The target is an SMI1/KNR4 family protein from Paenibacillus; the sequence shown may be one domain of it.

Target sequence: MYHSLQARLEQYPYSHTQNAASPEWIAEAEQELGYRLPDSYVWWLTHYGSLFFNRQDGVYSLAPPDFREDAIDDLLYNHRLDAEADWIPDGRLYIYRPDEDEGYYWDVSAPVHEPGIAVEYPIMRVDMLDGSEDVYARSFAEFVEQMLTVRGY

Starting binder design: MTYEEEIISLFEKFDEVIPAIVPRFAGLSEELFRKMFEYEFKRFLRREGFTDFEIARYFKDPEFKELLEALVDKYRRKR

Structure prediction before any mutation:
């Protein structure tokens, strides 16, 4: 289904498969969140689950539940901290925070649904210095493709 | 470098970066302040080249935990 993206990820040195998430962890995450994770993200989680565009910060993924709070790039760990701190508006789920200057989140209030296909959400980029936001990508797959493109992959 | 010297060096380096971050924790409960402080230290260690496994091991080491408590207390009192 994601053959082109898969080929690009296979060439990218900081994409790994040993942390692929189980379907059970994904189902538990959706139950906690109260909504479905996007189709392209679920594909990526189950085939890879580890992706870095800089040395220290990975795209958020799902660690085994036992290690969730030991994995700083865990989607639910970050979600729980954001929720407890009450720092972000409802309807936003962060997926990548490469530094203090920018962040990327799904706008889960604006899903795209098709019959028989999982949902996708637009990904917003936030400039943390001035609070400005723009649509960076229309799906998780497109987000990854754009990040790879700017790095020559 | 000895293990003790490595730990001290990591805490000195983190003490240089954390002051710019701590103001964002204003108004958080003491428990959440600690959680956010620890989260940022884990991010710092990742940048220093440690794996999540190595970081988890540091956070279970009693000597590391003693130094961490002292540093958290230092910045809690400053806010």
């Amino acid at each position: 289904m994601y053959h082109s993206l898969q080929a690009r990820l296979e060439q990218y040195p900081y994409s790994h498969t040993q942390n692929a998430a189980s379907p059970e962890w994904i189902a538990e995450a959706e139950q906690e969140l109260g909504y479905r994770l996007p189709d392209s993200y679920v594909w990526w989680l189950t085939h890879y689950g580890s992706l870095f565009f800089n040395r220290q910060d990975g795209v958020y993924s799902l660690a085994p539940p036992d290690f969730r709070e030991d994995a700083i790039d865990d989607l639910l760990y970050n979600h729980r901290l954001d929720a407890e701190a009450d720092w972000i508006p409802d309807g936003r789920l962060y997926i990548y925070r490469p530094d203090e200057d920018e962040g990327y989140y799904w706008d889960v209030s604006a899903p795209v649904h098709e019959p028989g296909i999982a949902v996708e959400y637009p990904i917003m980029r936030v400039d943390m210095l001035d609070g400005s936001e723009d649509v960076y990508a229309r799906s998780f797959a497109e987000f990854v493709e754009q990040m790879l493109t700017v790095r020559g992959y | 470098m000895t293990y003790e010297e490595e730990i001290i060096s990591l805490f000195e380096k983190f003490d240089e970066v954390i002051p710019a971050i701590v103001p964002r924790f204003a108004g958080l409960s003491e428990e959440l302040f600690r959680k956010m402080f620890e989260y940022e230290f884990k991010r710092f260690l990742r940048r220093e080249g440690f794996t999540d496994f190595e970081i988890a091991r540091y956070f279970k080491d009693p000597e590391f935990k003693e130094l961490l408590e002292a540093l958290v207390d230092k910045y809690r009192r400053k806010r």

Every structure and every verdict on binding here came from computer models of the complex, and none was measured in a laboratory.

### Step 1: M36R with R46K

The first step made two swaps on the binder's helix 2. M36 packed against L81 and W87 of the target. R46 packed on F52, Q56 and I72, hydrogen-bonded to the backbone of Q56, and formed a salt bridge with D73.

For the M36R and R46K variant, the predicted strength of binding shrank by a wide margin, so the starting design stayed the working design. The model gave no trustworthy placement for either new side chain, so there were no new contacts to read. With two swaps made at once, the loss could not be assigned to either.

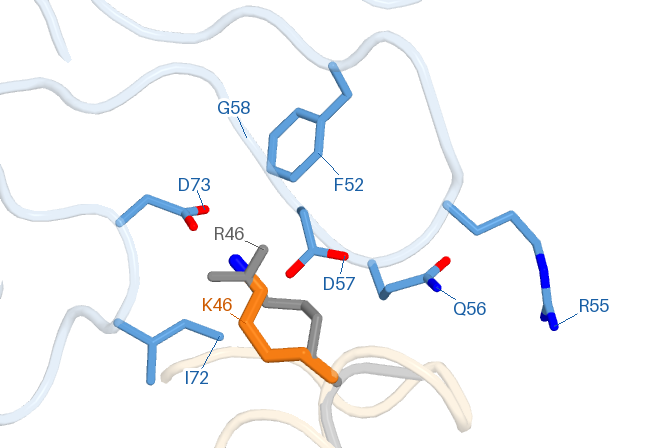
R46K laid onto the earlier design's pose, with the old side chain in gray, the new one in orange, and target residues including F52, Q56 and D73 in blue. Only one of the repeated predictions is pictured each time, with dashes for its possible hydrogen bonds; the description keeps to bonds found in a majority of the models.

### Step 2: E31S with F53Y

Next came E31S on helix 2 and F53Y on helix 3. Neither original residue had a steady contact with the target.

The binder bearing E31S and F53Y was predicted to engage the target far less tightly than the working design did, and neither swap was kept. S31 and Y53 made no steady contact either. The visible changes were elsewhere: the binder's F25 lost its packing on W87, and R43 lost a hydrogen bond to the backbone of R97. How the swaps caused that, the contacts didn't say.

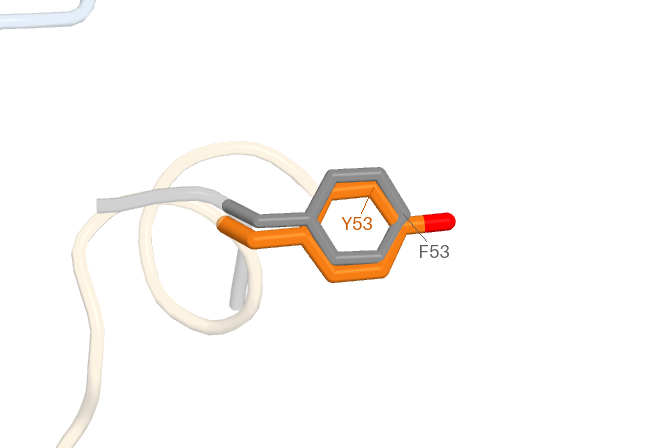
F53Y in close-up, with no target residue near enough to be drawn.

### Step 3: R46K

This step took R46K alone. R46 lay against the target's F52, Q56 and I72, with its hydrogen bond to the Q56 backbone and its salt bridge to D73.

It seemed from the predictions that the R46K variant would bind the target much less strongly than the working design, and R46 stayed. Again the new side chain had no reliable position. K keeps the positive charge, so charge alone was probably not enough; R's larger, flatter head group can pack and hydrogen-bond in ways K cannot.

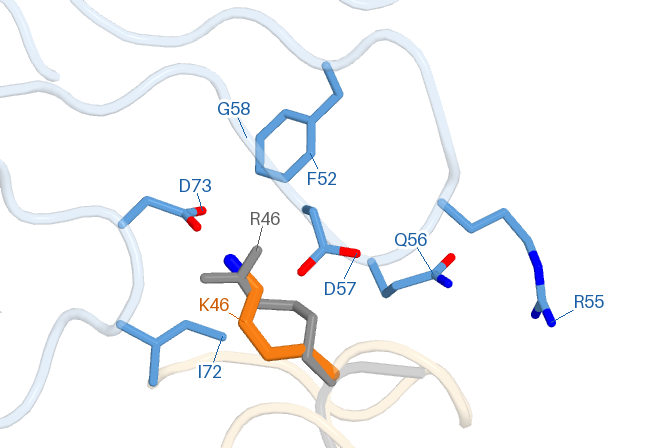
R46K laid onto the earlier design's pose, beside target residues including F52, Q56, I72 and D73.

### Step 4: F53Y

Here F53Y was tried by itself. F53, on helix 3, had no steady contact with the target.

Under F53Y, the interface was predicted to become neither stronger nor weaker, and the working design was left unchanged. Y53 now packed on the target's F67, a plausible pairing of two aromatic rings, but the added contact brought no predicted gain. The result also shed light on step 2: the large loss there appeared only when E31S was present, though whether E31S would do it alone was not tested.

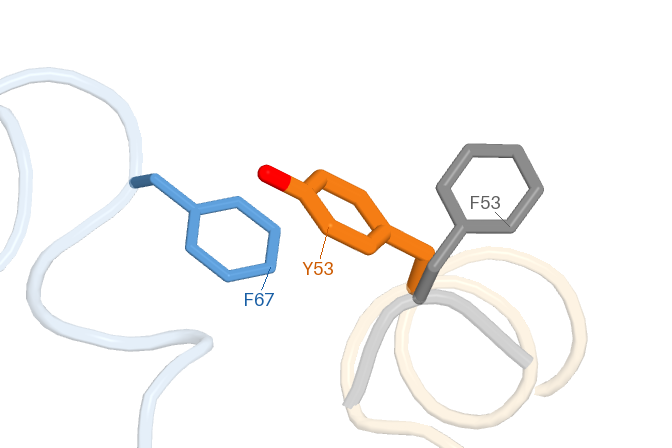
F53Y in close-up, with the target's F67.

### Step 5: K42R

K42, on helix 2, packed on the target's I72, and its side chain hydrogen-bonded to the backbone of E69. The swap to R kept the positive charge on a larger side chain.

Once K42R was adopted, the binder was predicted to bind the target far more loosely, so K42 was retained. R42 still packed on I72 and picked up a salt bridge with D70, but the hydrogen bond to E69 was gone. Nearby, the binder's R43 lost its packing on I72 and its hydrogen bond to the R97 backbone. The likely reason is size: the bulkier R may not fit where K did, even with a new salt bridge.

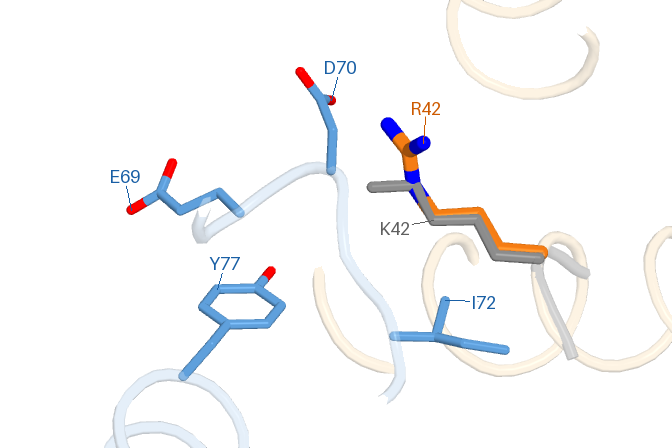
K42R in close-up, near the target's E69, D70, I72 and Y77.

### Step 6: R43K with R47L

Both swaps were on helix 2. R43 formed salt bridges with the target's D57 and E100, packed on I72, and hydrogen-bonded to the backbone of R97. R47 packed on Q56.

Carrying R43K and R47L, the binder was predicted to form a weaker interaction with the target than the working design did, and both swaps were dropped. K43 kept the salt bridge with D57 and the packing on I72. It also packed on Q56, and its own backbone hydrogen-bonded to that residue, but its links to E100 and R97 were lost. L47 only grazed R55 and Q56. Elsewhere, Y39 gained a hydrogen bond to the I72 backbone, while F25 came away from W87. The lost salt bridge to E100 may have contributed, but the pair was never separated.

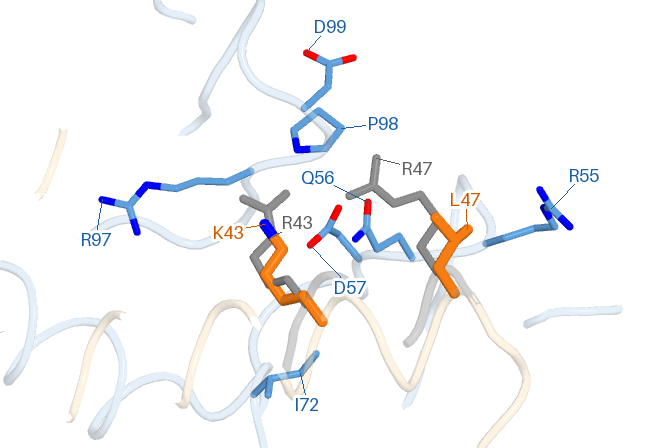
R43K and R47L in close-up, near target residues including Q56, D57, I72 and R97.

### Step 7: F25K with L32E

F25, on helix 1, packed its ring on the target's W87. L32, on helix 2, packed on E84 and A85. Both swaps put a charged side chain where a hydrophobic one had been.

For the F25K and L32E variant, the predicted strength of binding shrank sharply, and the working design stood. Neither K25 nor E32 could be placed with confidence. One likely factor is that E32 would bring a negative charge up to the target's own E84, while K25 would give up an aromatic contact with W87. The two effects could not be told apart.

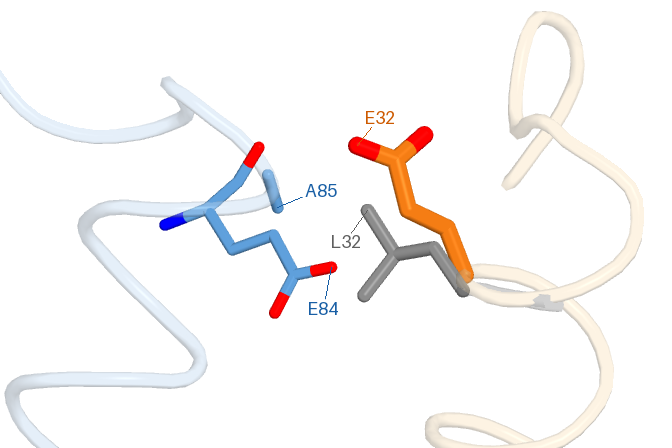
L32E laid onto the earlier design's pose, beside the target's E84 and A85.

### Step 8: K42M

Position 42 came up again, this time with M, which is flexible like K but uncharged. K42 still had its packing on I72 and its hydrogen bond to the E69 backbone.

The binder bearing K42M was predicted to engage the target far less tightly than the working design did, so K42 stayed. M42 had no dependable placement. M cannot replace K's charge or its hydrogen bond, which probably mattered here. Together with step 5, this suggested that K's charge and its size both counted.

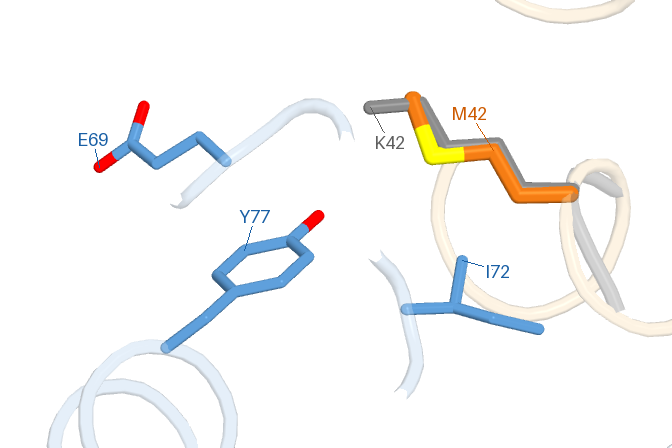
K42M laid onto the earlier design's pose, near the target's E69, I72 and Y77.

### Step 9: Y39H

Y39, in the middle of helix 2, packed on the target's I72, Y77, N78 and L81 and hydrogen-bonded to N78. The swap put in H, a smaller aromatic residue that can also hydrogen-bond.

It seemed from the predictions that the Y39H variant would bind the target about as strongly as the working design, and Y39 was kept. H39 still packed on I72, Y77 and L81 and still hydrogen-bonded to N78. Around it, R24 gained packing on W87 and K35 on L81, while A56 lost its contact with D70. H probably did well enough because it shares Y's aromatic and polar character.

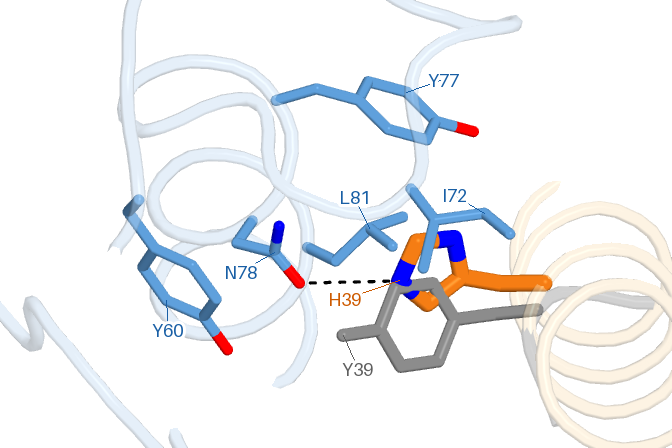
Y39H in close-up, among the target's Y60, I72, Y77, N78 and L81.

### Step 10: R46D

The next swap reversed the charge at position 46. R46 had its salt bridge with the target's D73, its hydrogen bond to the Q56 backbone, and its packing on F52, Q56 and I72.

Under R46D, the interface was predicted to become much weaker, and R46 remained. No confident position emerged for D46. A short, negatively charged side chain facing D73 would be expected to repel it where R attracted it.

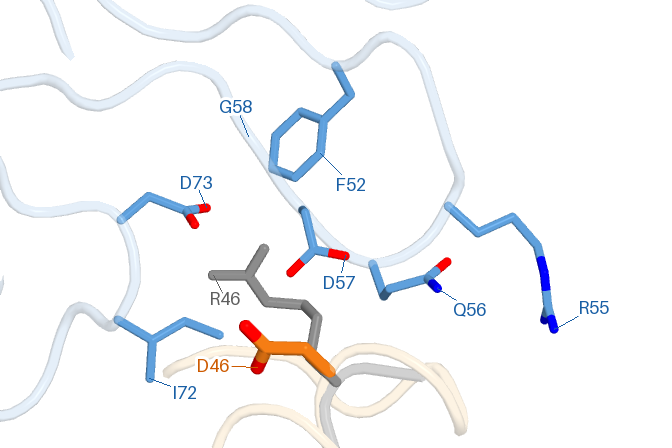
R46D laid onto the earlier design's pose, beside target residues including F52, Q56, D57 and D73.

### Step 11: R24N

R24, on helix 1, formed a salt bridge with the target's E100. N is shorter and carries no charge.

Once R24N was adopted, the binder was predicted to bind the target more loosely, though the drop was not among the largest, and R24 stayed in place. N24 made only slight contact with W87. F25 also lost its packing on W87, and R43 its hydrogen bond to the R97 backbone. The simplest explanation is that an uncharged N cannot form a salt bridge with E100.

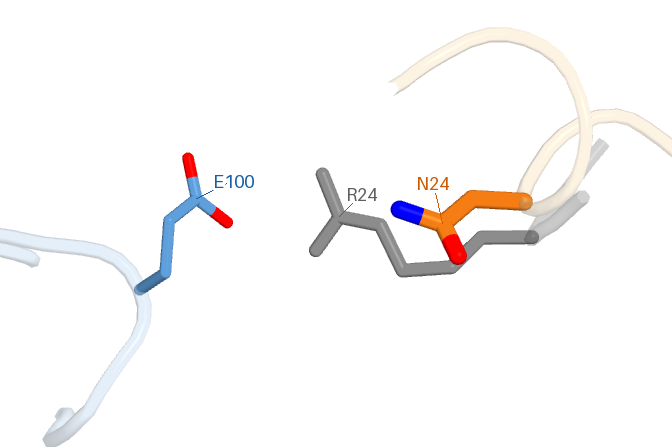
R24N in close-up, with the target's E100.

### Step 12: Y39V

Position 39 returned with a more drastic change. Y39 had its packing on the target's I72, Y77, N78 and L81 and its hydrogen bond to N78; V is small and cannot hydrogen-bond through its side chain.

Carrying Y39V, the binder was predicted to form an interaction that matched that of the working design, which was left as it was. V39 only brushed Y77 and L81. K35 gained packing on L81, but K42 lost its hydrogen bond to the E69 backbone, and R43 lost both its packing on I72 and its hydrogen bond to the R97 backbone. Those losses would suggest a weaker interface, so the contacts don't explain why the prediction held steady.

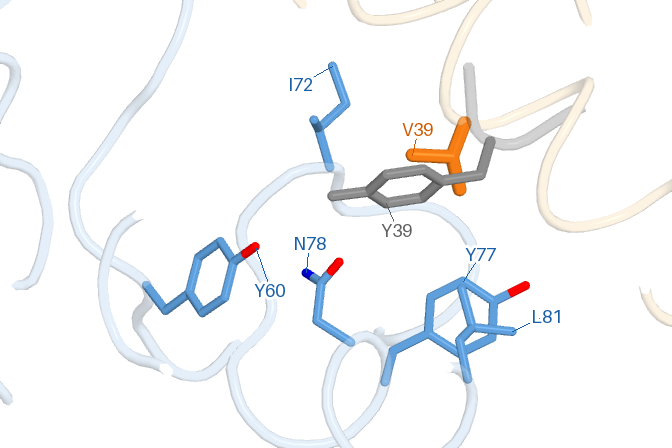
Y39V in close-up, among the target's Y60, I72, Y77, N78 and L81.

### Step 13: L28E with R43E

L28, in a loop of the binder, packed on the target's A85 and W87. R43 had its salt bridges with D57 and E100, its packing on I72, and its hydrogen bond to the R97 backbone. Both became E.

For the L28E and R43E variant, the predicted strength of binding shrank heavily, and neither swap was carried forward. The binder settled in a different pose, with E43 packed on the target's Y14 and E28 in no steady contact. An E at position 43 would be expected to repel D57 and E100, which may have helped push the binder out of its original pose, but L28E changed at the same time.

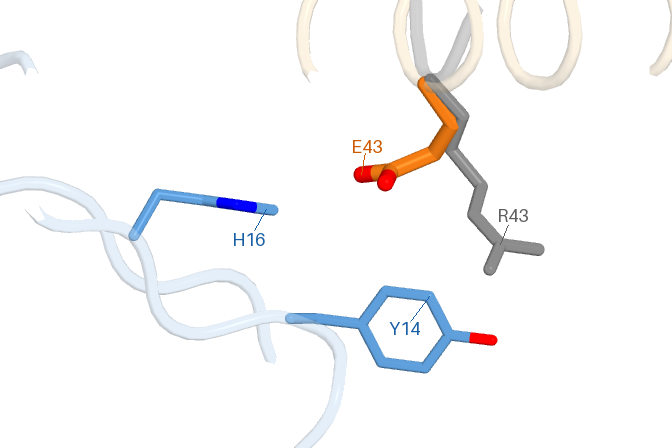
R43E in close-up, with the old binder laid onto the new pose, near the target's Y14 and H16.

### Step 14: L32A with M36R

M36R came back with a new partner. L32 packed on the target's E84 and A85, and M36 on L81 and W87.

The binder bearing L32A and M36R was predicted to engage the target more tightly than the working design did. Both swaps were kept, and this became the new working design. A32 still packed on E84, and R36 on W87. K35 gained packing on E84, Y39 a hydrogen bond to the I72 backbone, and K42 a hydrogen bond to Y77, while R43 lost its packing on I72 and its hydrogen bond to the R97 backbone. R36 may suit the spot because its positive charge lies near the acidic D82 and E84, but the pair was tested only together.

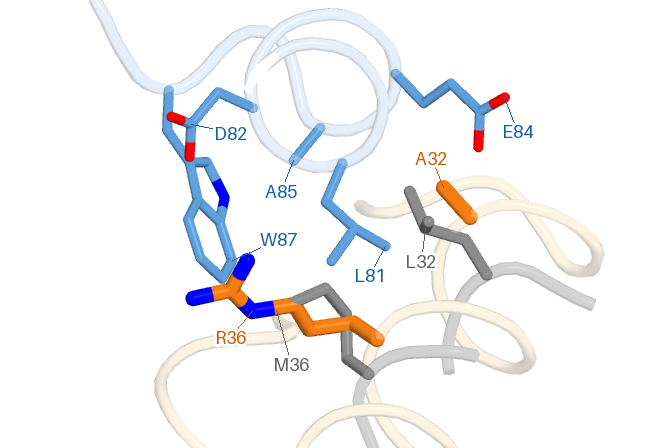
L32A and M36R in close-up, among the target's L81, D82, E84, A85 and W87.

### Step 15: E40Y

In the new working design, E40 on helix 2 had no steady contact with the target. The swap replaced it with a large aromatic residue.

It seemed from the predictions that the E40Y variant would bind the target much less strongly than the working design, so E40 stayed. Y40 barely reached E100. R24 gained a hydrogen bond to the E100 backbone and R36 one to the L81 backbone, but R36 left W87 and moved close to the like-charged R97. Y39 lost its hydrogen bonds to N78 and the I72 backbone. Y's bulk may have disturbed its neighbors.

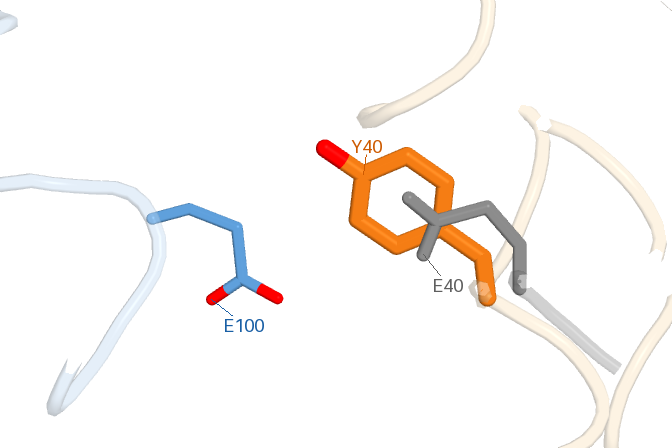
E40Y in close-up, with the target's E100.

### Step 16: R36E with R43M

This step changed the recently adopted R36, which packed on the target's W87, along with R43, which held salt bridges to D57 and E100.

Under R36E and R43M, the interface was predicted to become far weaker, and both R residues were kept. The binder again moved to a different pose, where E36 formed a salt bridge with the target's R55 and M43 packed on Y14. Losing two positive charges beside an acidic surface is a likely cause, though the share of each swap is unknown.

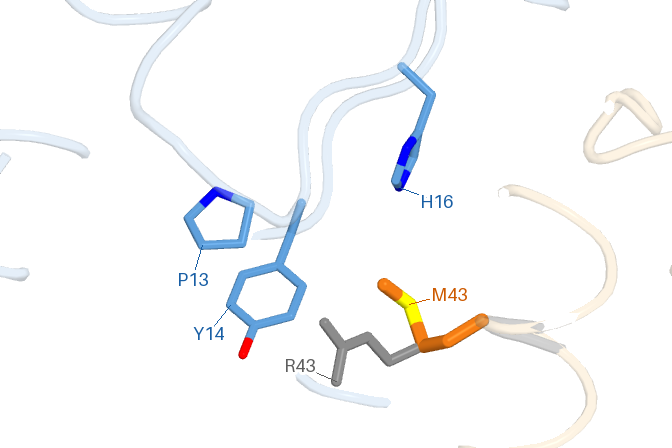
R43M in close-up, with the old binder laid onto the new pose, near the target's P13, Y14 and H16.

### Step 17: R46K with L67R

R46K was tried again in the updated design, now with L67R on helix 4. R46 packed on the target's Q56 and I72, hydrogen-bonded to the Q56 backbone, and formed its salt bridge with D73. L67 had no steady contact with the target.

Once R46K and L67R were adopted, the binder was predicted to bind the target far more loosely, and the working design was unchanged. Neither K46 nor R67 could be placed reliably. The result agreed with step 3, where R46K alone brought a large predicted loss, but the effect of L67R remained unknown.

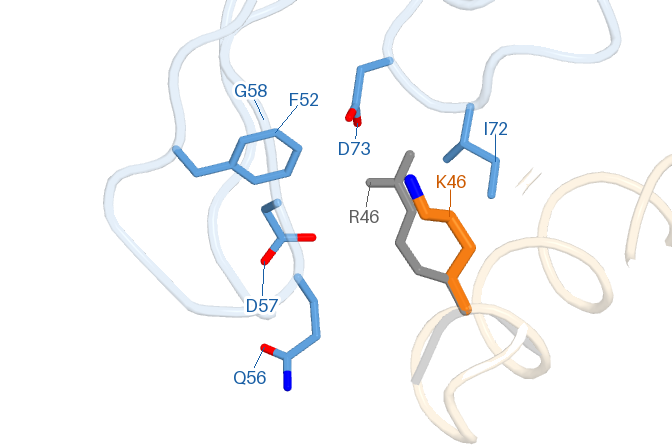
R46K laid onto the earlier design's pose, beside target residues including F52, Q56, I72 and D73.

### Step 18: I55T

I55, on helix 3, just touched the target's I72. The swap to T made the side chain smaller and more polar.

Carrying I55T, the binder was predicted to form a stronger interaction with the target than the working design did, and the swap was kept. T55 had no steady contact with the target, so the contacts don't explain the gain. A polar T may simply be more comfortable than I at a position that gains little from the target.

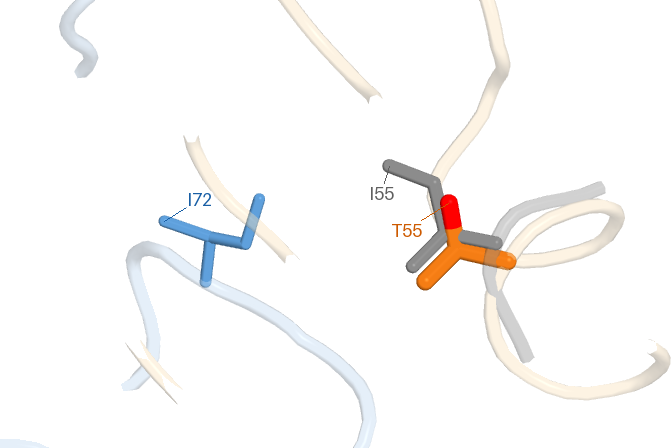
I55T in close-up, with the target's I72.

### The design that came out on top

The best design overall carried L32A, M36R and I55T, and its predicted binding was far stronger than that of the starting design. In its final model, R36 packed on W87 and also formed a salt bridge with the target's D82.

Final binder design: MTYEEEIISLFEKFDEVIPAIVPRFAGLSEEAFRKRFEYEFKRFLRREGFTDFETARYFKDPEFKELLEALVDKYRRKR

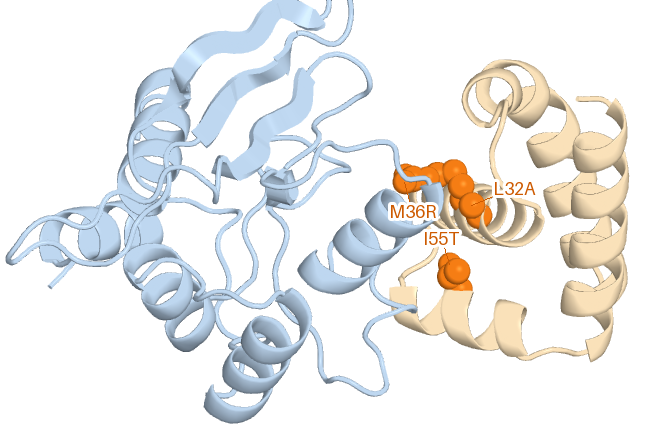
The whole final complex, with the target in pale blue, the binder in pale orange, and the side chains that differ from the start shown as orange spheres.

### What this target wants from a binder

The predictions favored a binder whose helix 2 presents positive charge to an acidic surface. The clearest case was position 46, next to D73 and Q56: it wanted R specifically, since K and D each brought a large predicted loss on their own. Position 42, by E69 and I72, wanted K, and neither R nor M could stand in. On helix 1, R24 was worth keeping for its salt bridge with E100.

Other lessons are less certain. R43, facing D57 and E100, looked valuable, but all its replacements were tested alongside other swaps. R36 did well together with A32, near W87, D82 and E84, yet neither was tested alone. F25 and L28 offered W87 hydrophobic contact, and the predictions fell when either was replaced with a charged residue, though always with a second swap in play.

Position 39 was forgiving: Y, H and V were all predicted to do about equally well. T was favored at position 55 for reasons the contacts don't show.

The main things to avoid were negative charges facing the target's D and E residues, and a bulky Y at position 40. Positions without direct contact still deserve care, because swaps there also shifted the predictions.